Engineer: The target is the RteC protein from Weeksellaceae.

Target sequence: MNVTINIDYGQLCVINSVMSELDQITFSGLKRNLKTIVSICFDLREKLLKKAISTRNSKKAFKLKLKYYMAEALLNYLVEFEIYFEASPGSYAGNTLIMVKNQLHQQLQ

Starting binder: SDEAQRAYEGLSPEALRQLIRVLFVRARTLREGREQGIELTPEQTSAKVKEELPDAVDAVDAAFAAQ

In silico complex, binder last:
Amino acid sequence: MNVTINIDYGQLCVINSVMSELDQITFSGLKRNLKTIVSICFDLREKLLKKAISTRNSKKAFKLKLKYYMAEALLNYLVEFEIYFEASPGSYAGNTLIMVKNQLHQQLQ
Amino acid sequence: SDEAQRAYEGLSPEALRQLIRVLFVRARTLREGREQGIELTPEQTSAKVKEELPDAVDAVDAAFAAQ
Repeated sequence: MNVTINIDYGQLCVINSVMSELDQITFSGLKRNLKTIVSICFDLREKLLKKAISTRNSKKAFKLKLKYYMAEALLNYLVEFEIYFEASPGSYAGNTLIMVKNQLHQQLQ
Repeated sequence: SDEAQRAYEGLSPEALRQLIRVLFVRARTLREGREQGIELTPEQTSAKVKEELPDAVDAVDAAFAAQ
């Protein structure tokens, strides 16, 4: 099963900025249980970065297609991200995260 | 999709949430150390994460031990 969200390049860049916190983590030396989630999150990070490269000249919204487990990981990550950062109500970034979270939540019920 | 979820070896949605909390705090802990010029070892990082999120770390460990 695949989950599809509608975003544009600017919104994807917001997601990539949020996901960049993962760049702090070195895979080596992790416990097995952490390696499982880290590998999924790194695959998700890579997919989102590649999508940004392919869409960087587009002014139009596009569909981002994610396998169910990647969509679940993304939603959980965004929920936890908002807990650990001050919300910026009304900001472009804050509105993007809310919109993406709502689309994911609607499809992952 | 379902096969991918089962790659978590029977993790509940709650266990997945706690695992991602641990991952996020781990990333932040490493960033904070690097901002101070300190490269924490995996063991030092895990200890700091356990100190901040003891219940989440215990829940994750219990979930994997049950498999």

Analyst: Every structure and binding effect here comes from computation, not experiment.

Engineer: Binder Y8 rests on target I37 and I40, and binder I20 on target I37, N76 and E80. Is Y8N+I20N a gain or a loss?

Analyst: A large predicted loss, and the mutant cannot be placed reliably. Asparagine probably covers the nonpolar patch around target I37 poorly, though neither swap can be blamed alone.

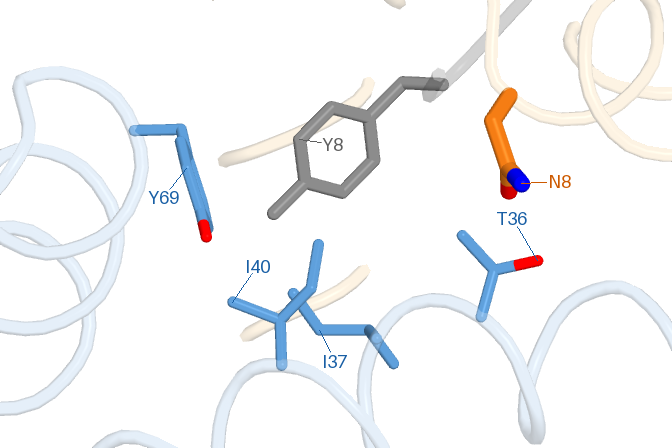
Y8N laid onto the earlier pose, with the old side chain gray, the new one orange, and target T36, I37, I40 and Y69 blue. In every panel, a dashed line is a polar contact in that particular model; the text counts only contacts that most of the models share.

Engineer: Binder Q5 touches target Y69, and binder L19 meets target L34 and I37. Is Q5E+L19V favourable?

Analyst: Neutral, as modelled. E5 keeps target Y69, while V19 keeps I37 but loses L34, a contact that seems dispensable.

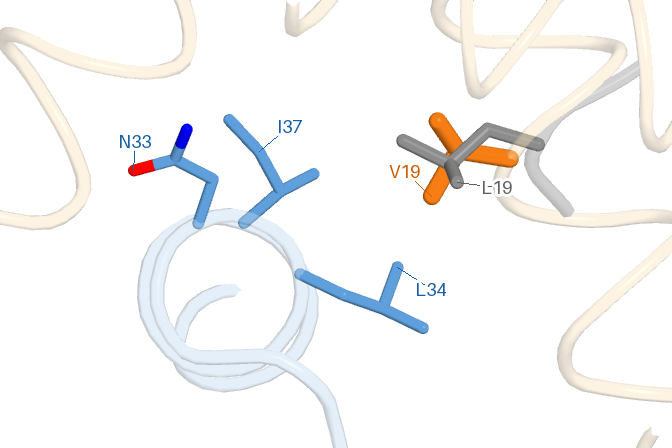
L19V beside target N33, L34 and I37.

Engineer: Binder S1 and E52 only graze target Y69 and Y84, respectively. In brief, what does S1N+E52P do?

Analyst: Predicted decline, with no dependable pose. Such faint contacts don't explain it. Proline may disrupt the binder's third helix, but that swap isn't isolated.

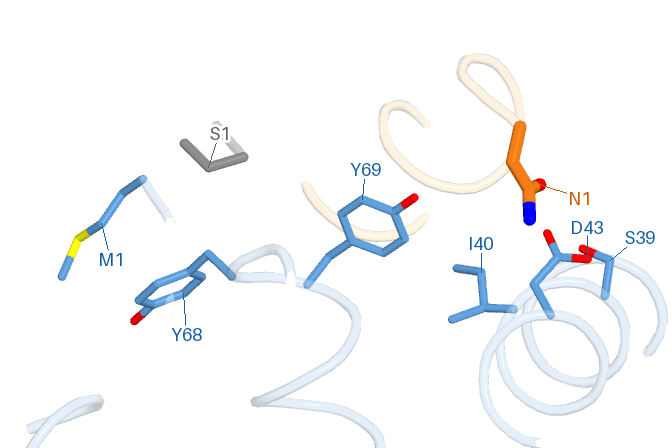
S1N laid onto the earlier pose, near target I40, D43 and Y69.

Engineer: Binder L30 lies against target Q24 and I25. Does L30R gain or lose?

Analyst: It is expected to lose, and its placement is uncertain. A charged side chain may be a poor partner for target I25.

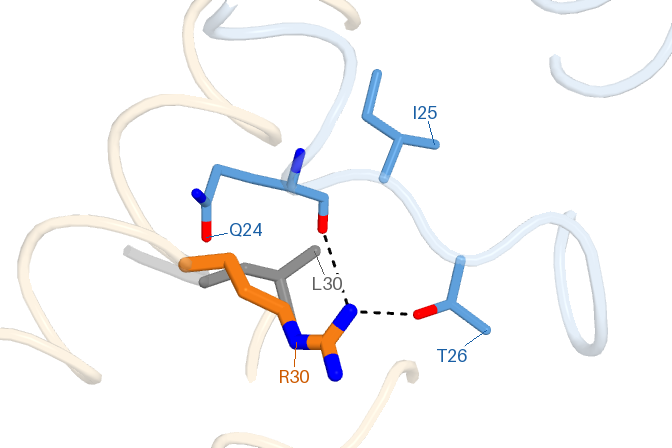
L30R beside target Q24, I25 and T26.

Engineer: F24, on the binder's second helix, sits among target Y77, F81 and F85. Is F24I favourable?

Analyst: Yes, strongly so in the prediction, and it becomes the current lead. I24 keeps those partners and adds target E80 and Y84. A compact aliphatic group probably fits between these rings better than another ring does.

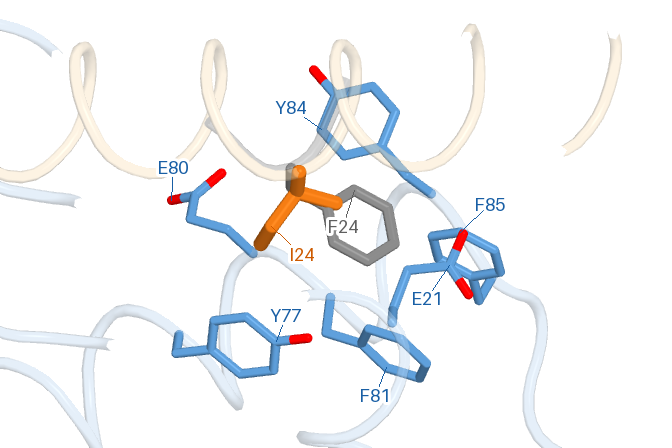
F24I among target Y77, E80, F81, Y84 and F85.

Engineer: One turn along, binder A27 touches target E21 and I25. What is the effect of A27L?

Analyst: A large computed improvement, so the current lead now carries F24I+A27L. L27 also reaches target L22, Y77 and F85, and its backbone hydrogen-bonds to target Q24. Leucine likely fills nonpolar space that alanine leaves empty.

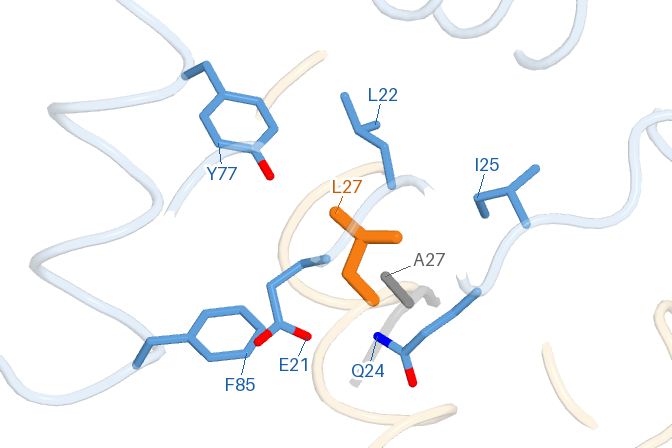
A27L among target E21, L22, Q24, I25, Y77 and F85.

Engineer: Binder I24 contacts target Y77, E80, F81, Y84 and F85. Is I24N a gain or a loss?

Analyst: A predicted loss. N24 hydrogen-bonds to the backbone of target F81 but gives up Y77, Y84 and F85. The polar bond apparently cannot replace that hydrophobic packing.

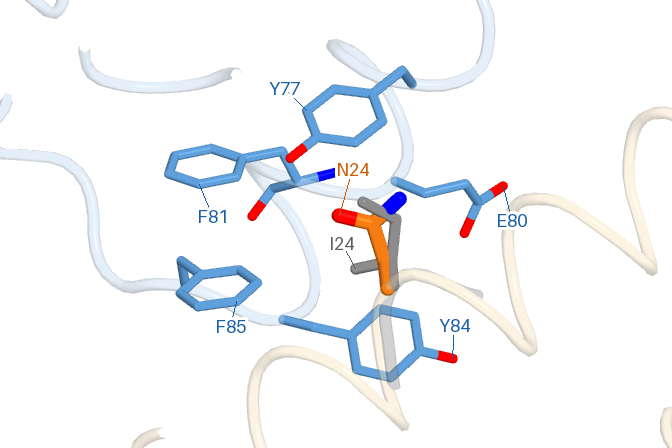
I24N among target Y77, E80, F81, Y84 and F85.

Engineer: Binder I20 now meets target I37, A73, N76, Y77 and E80. Is I20V helpful?

Analyst: Neither helpful nor harmful in the model, so it isn't adopted here. Valine keeps all of those except A73, suggesting that a smaller nonpolar group suffices.

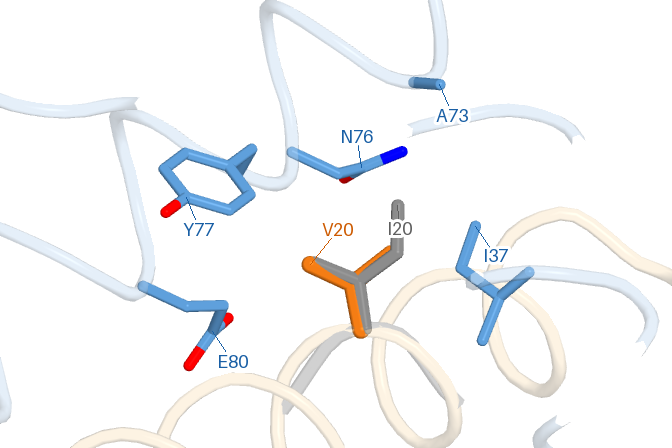
I20V beside target I37, A73, N76, Y77 and E80.

Engineer: F64, on the binder's fourth helix, leans on target N33 and T36. What follows from F64Y?

Analyst: Predicted decline. Y64 gains a hydrogen bond to target R32, keeps N33 and leaves T36. These contacts don't clearly account for the drop.

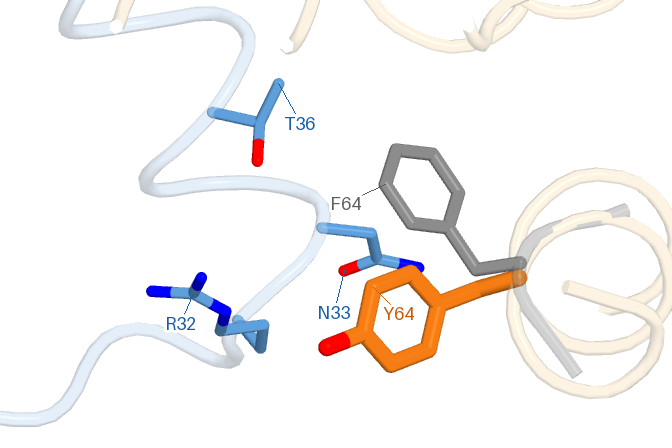
F64Y beside target R32, N33 and T36.

Engineer: Binder E51, on the third helix, has no lasting contact with the target. Is E51A a gain or a loss?

Analyst: A wash, by prediction. Alanine makes no steady contact either, presumably because the position lies outside the interface.

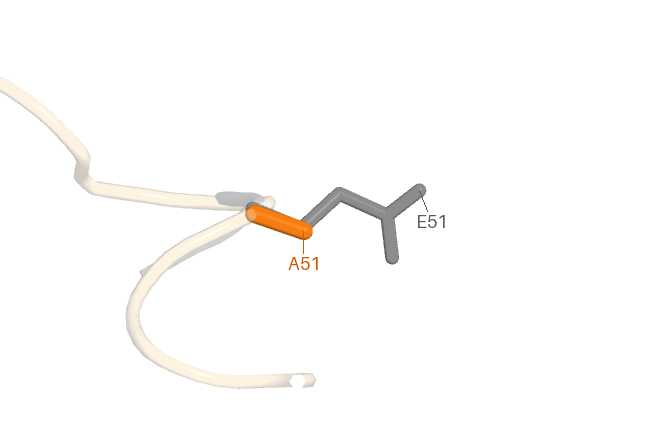
E51A, with no target residue near enough to draw.

Engineer: Back to binder F64, against target N33 and T36. Is F64E favourable?

Analyst: It is computed to be neutral. E64 lies against target R32 and N33 and hydrogen-bonds to their backbones, which may offset losing the ring.

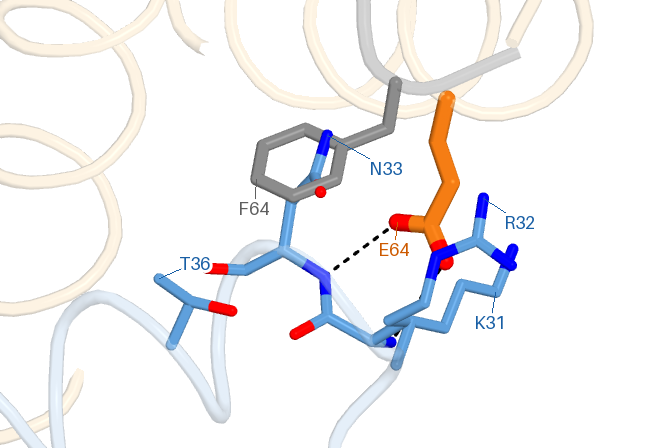
F64E beside target K31, R32, N33 and T36.

Engineer: Binder R26 rests on target L34. How would you sum up R26V?

Analyst: Modelled decline. V26 only brushes target I25 and L34, so valine probably lacks the reach of arginine's long chain.

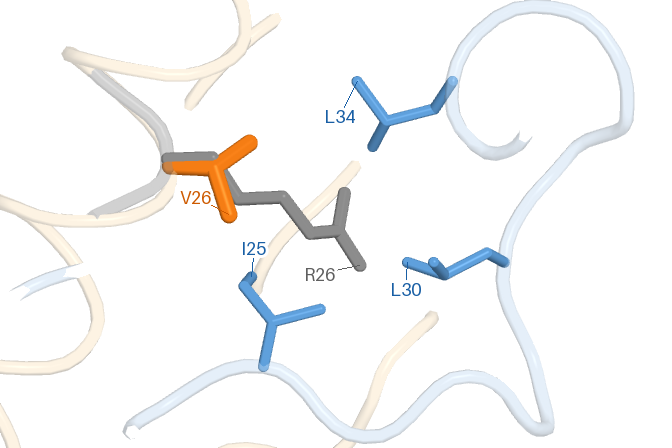
R26V near target I25, L30 and L34.

Engineer: Binder R17 skims target N76 and E80, while binder D61 forms a salt bridge with target K31 and a hydrogen bond with N33. Does R17S+D61H gain or lose?

Analyst: It is predicted to lose. S17 stays marginal, and H61 makes neither bond. The missing charge pair is a plausible cause, though both swaps may contribute.

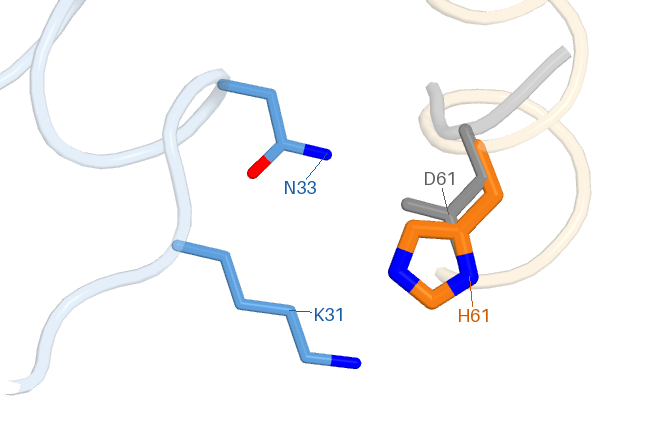
D61H beside target K31 and N33.

Engineer: D61Y alone replaces that same partner of target K31 and N33. Is it favourable?

Analyst: No, unfavourable in the model. Y61 merely grazes target N33, and the salt bridge is gone, which suggests that target K31 wants an acidic neighbour.

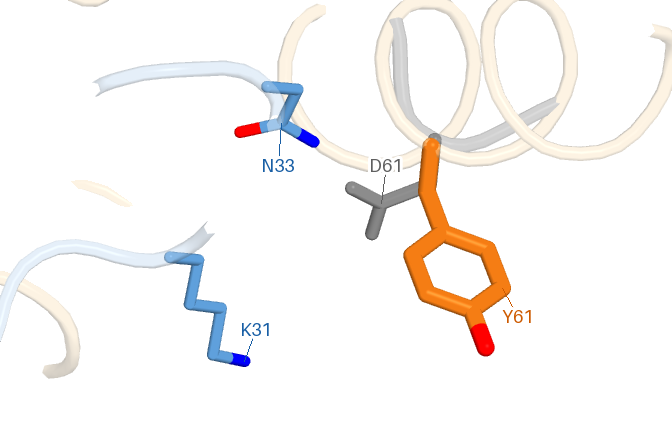
D61Y beside target K31 and N33.

Engineer: Binder Q5 lies on target Y69. What does Q5R change?

Analyst: Essentially nothing in predicted binding. R5 lies on the same ring, so the contact seems indifferent to charge.

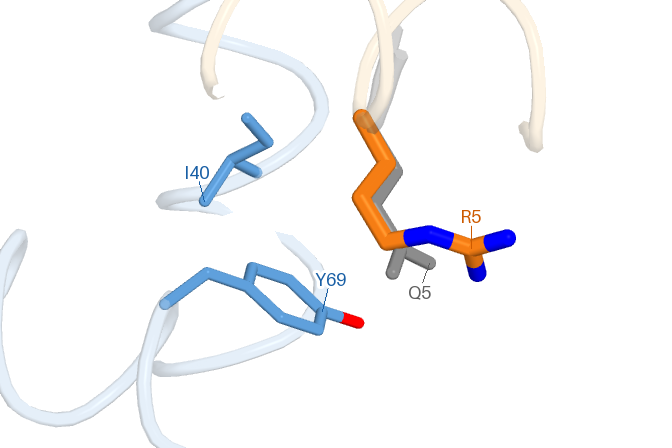
Q5R near target I40 and Y69.

Engineer: Binder L16 touches target E72, and binder I20 meets target I37, A73, N76, Y77 and E80. Is L16Q+I20V a gain or a loss?

Analyst: A predicted gain, and both swaps join the current lead. Q16 only skims target E72 and N76, V20 drops target A73, and binder Y8 gains a hydrogen bond to target N76. Since I20V alone is neutral, L16Q likely helps, by itself or with valine. Glutamine may suit these polar neighbours better than leucine.

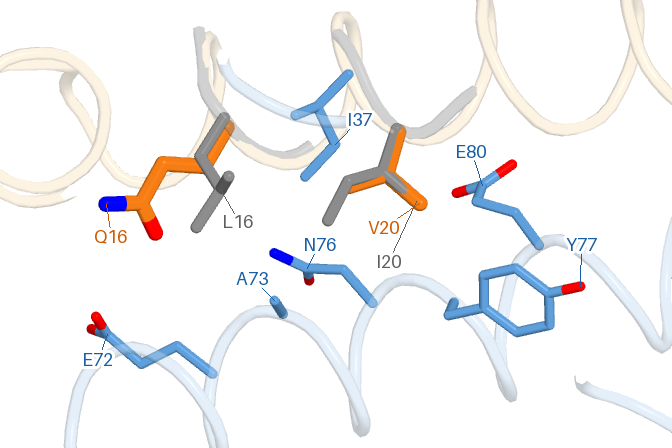
L16Q+I20V beside target I37, E72, A73, N76, Y77 and E80.

Engineer: P42, on the binder's third helix, lightly brushes target S28 and G29. Is P42H favourable?

Analyst: Neutral by computation, so proline stays. H42 hydrogen-bonds to the backbones of target T26 and S28 and touches T26, G29 and L30. The extra contacts bring no evident benefit, perhaps because this target loop is flexible.

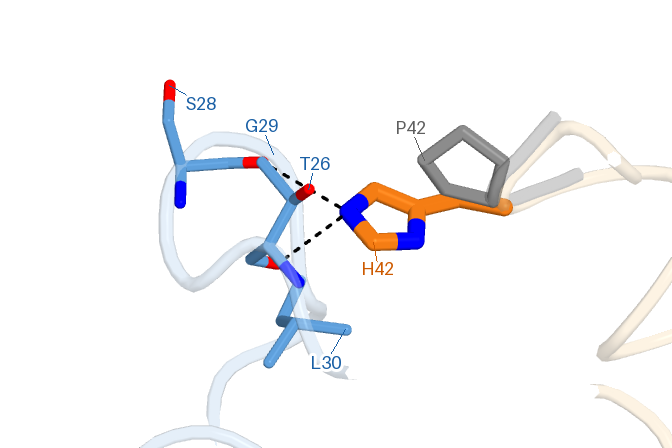
P42H beside target T26, S28, G29 and L30.

Engineer: Binder Q5 meets target Y69, and binder I24 meets target Y77, E80, F81, Y84 and F85. What is the consequence of Q5V+I24L?

Analyst: None to speak of in the prediction. V5 keeps target Y69, and L24 loses only target Y84. Leucine seems an adequate aliphatic substitute, at least in this pairing.

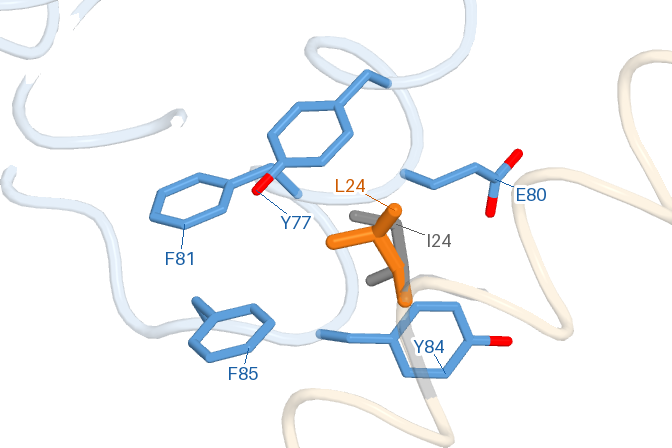
I24L among target Y77, E80, F81, Y84 and F85.

Engineer: Binder R28 lies on target Y84 and F85 and hydrogen-bonds to the Y84 backbone, while binder V57 hardly reaches target K31. Is R28L+V57E a gain or a loss?

Analyst: Neither, as modelled. L28 keeps the packing without the hydrogen bond. E57 forms a salt bridge with target K31 as binder D61 loses its own, so one acid may simply replace another.

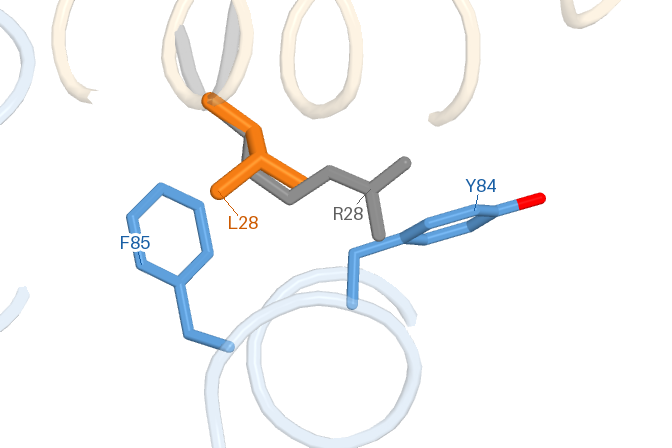
R28L beside target Y84 and F85.

Engineer: Which mutant ranks best overall?

Analyst: L16Q+I20V+F24I+A27L, which is predicted to bind far better than the start and has a confidently modelled interface.

Its sequence: SDEAQRAYEGLSPEAQRQLVRVLIVRLRTLREGREQGIELTPEQTSAKVKEELPDAVDAVDAAFAAQ

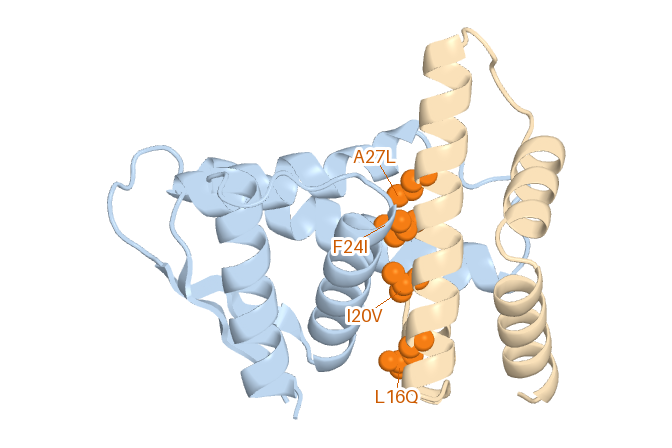
The final complex, with the target pale blue, the binder pale orange and the side chains that differ from the start as orange spheres.

Engineer: What does this target want from a binder?

Analyst: The predictions favour an aliphatic face on the binder's second helix. That means isoleucine, or probably leucine, at 24 among target Y77, F81 and F85, leucine at 27 reaching target L22 and I25, and valine or isoleucine at 20 against target I37. Around that core they favour keeping binder Y8 and L30, a long side chain at 26, glutamine at 16 alongside V20, and an acid such as D61 facing target K31. Binder positions 5, 42 and 51 appear tolerant.

They disfavour phenylalanine or asparagine at 24, alanine at 27, arginine at 30, valine at 26, and tyrosine at 61 or 64, although glutamate is tolerated at 64. On the evidence of paired swaps only, they also argue against asparagine at 8 and 20, histidine at 61 and proline at 52.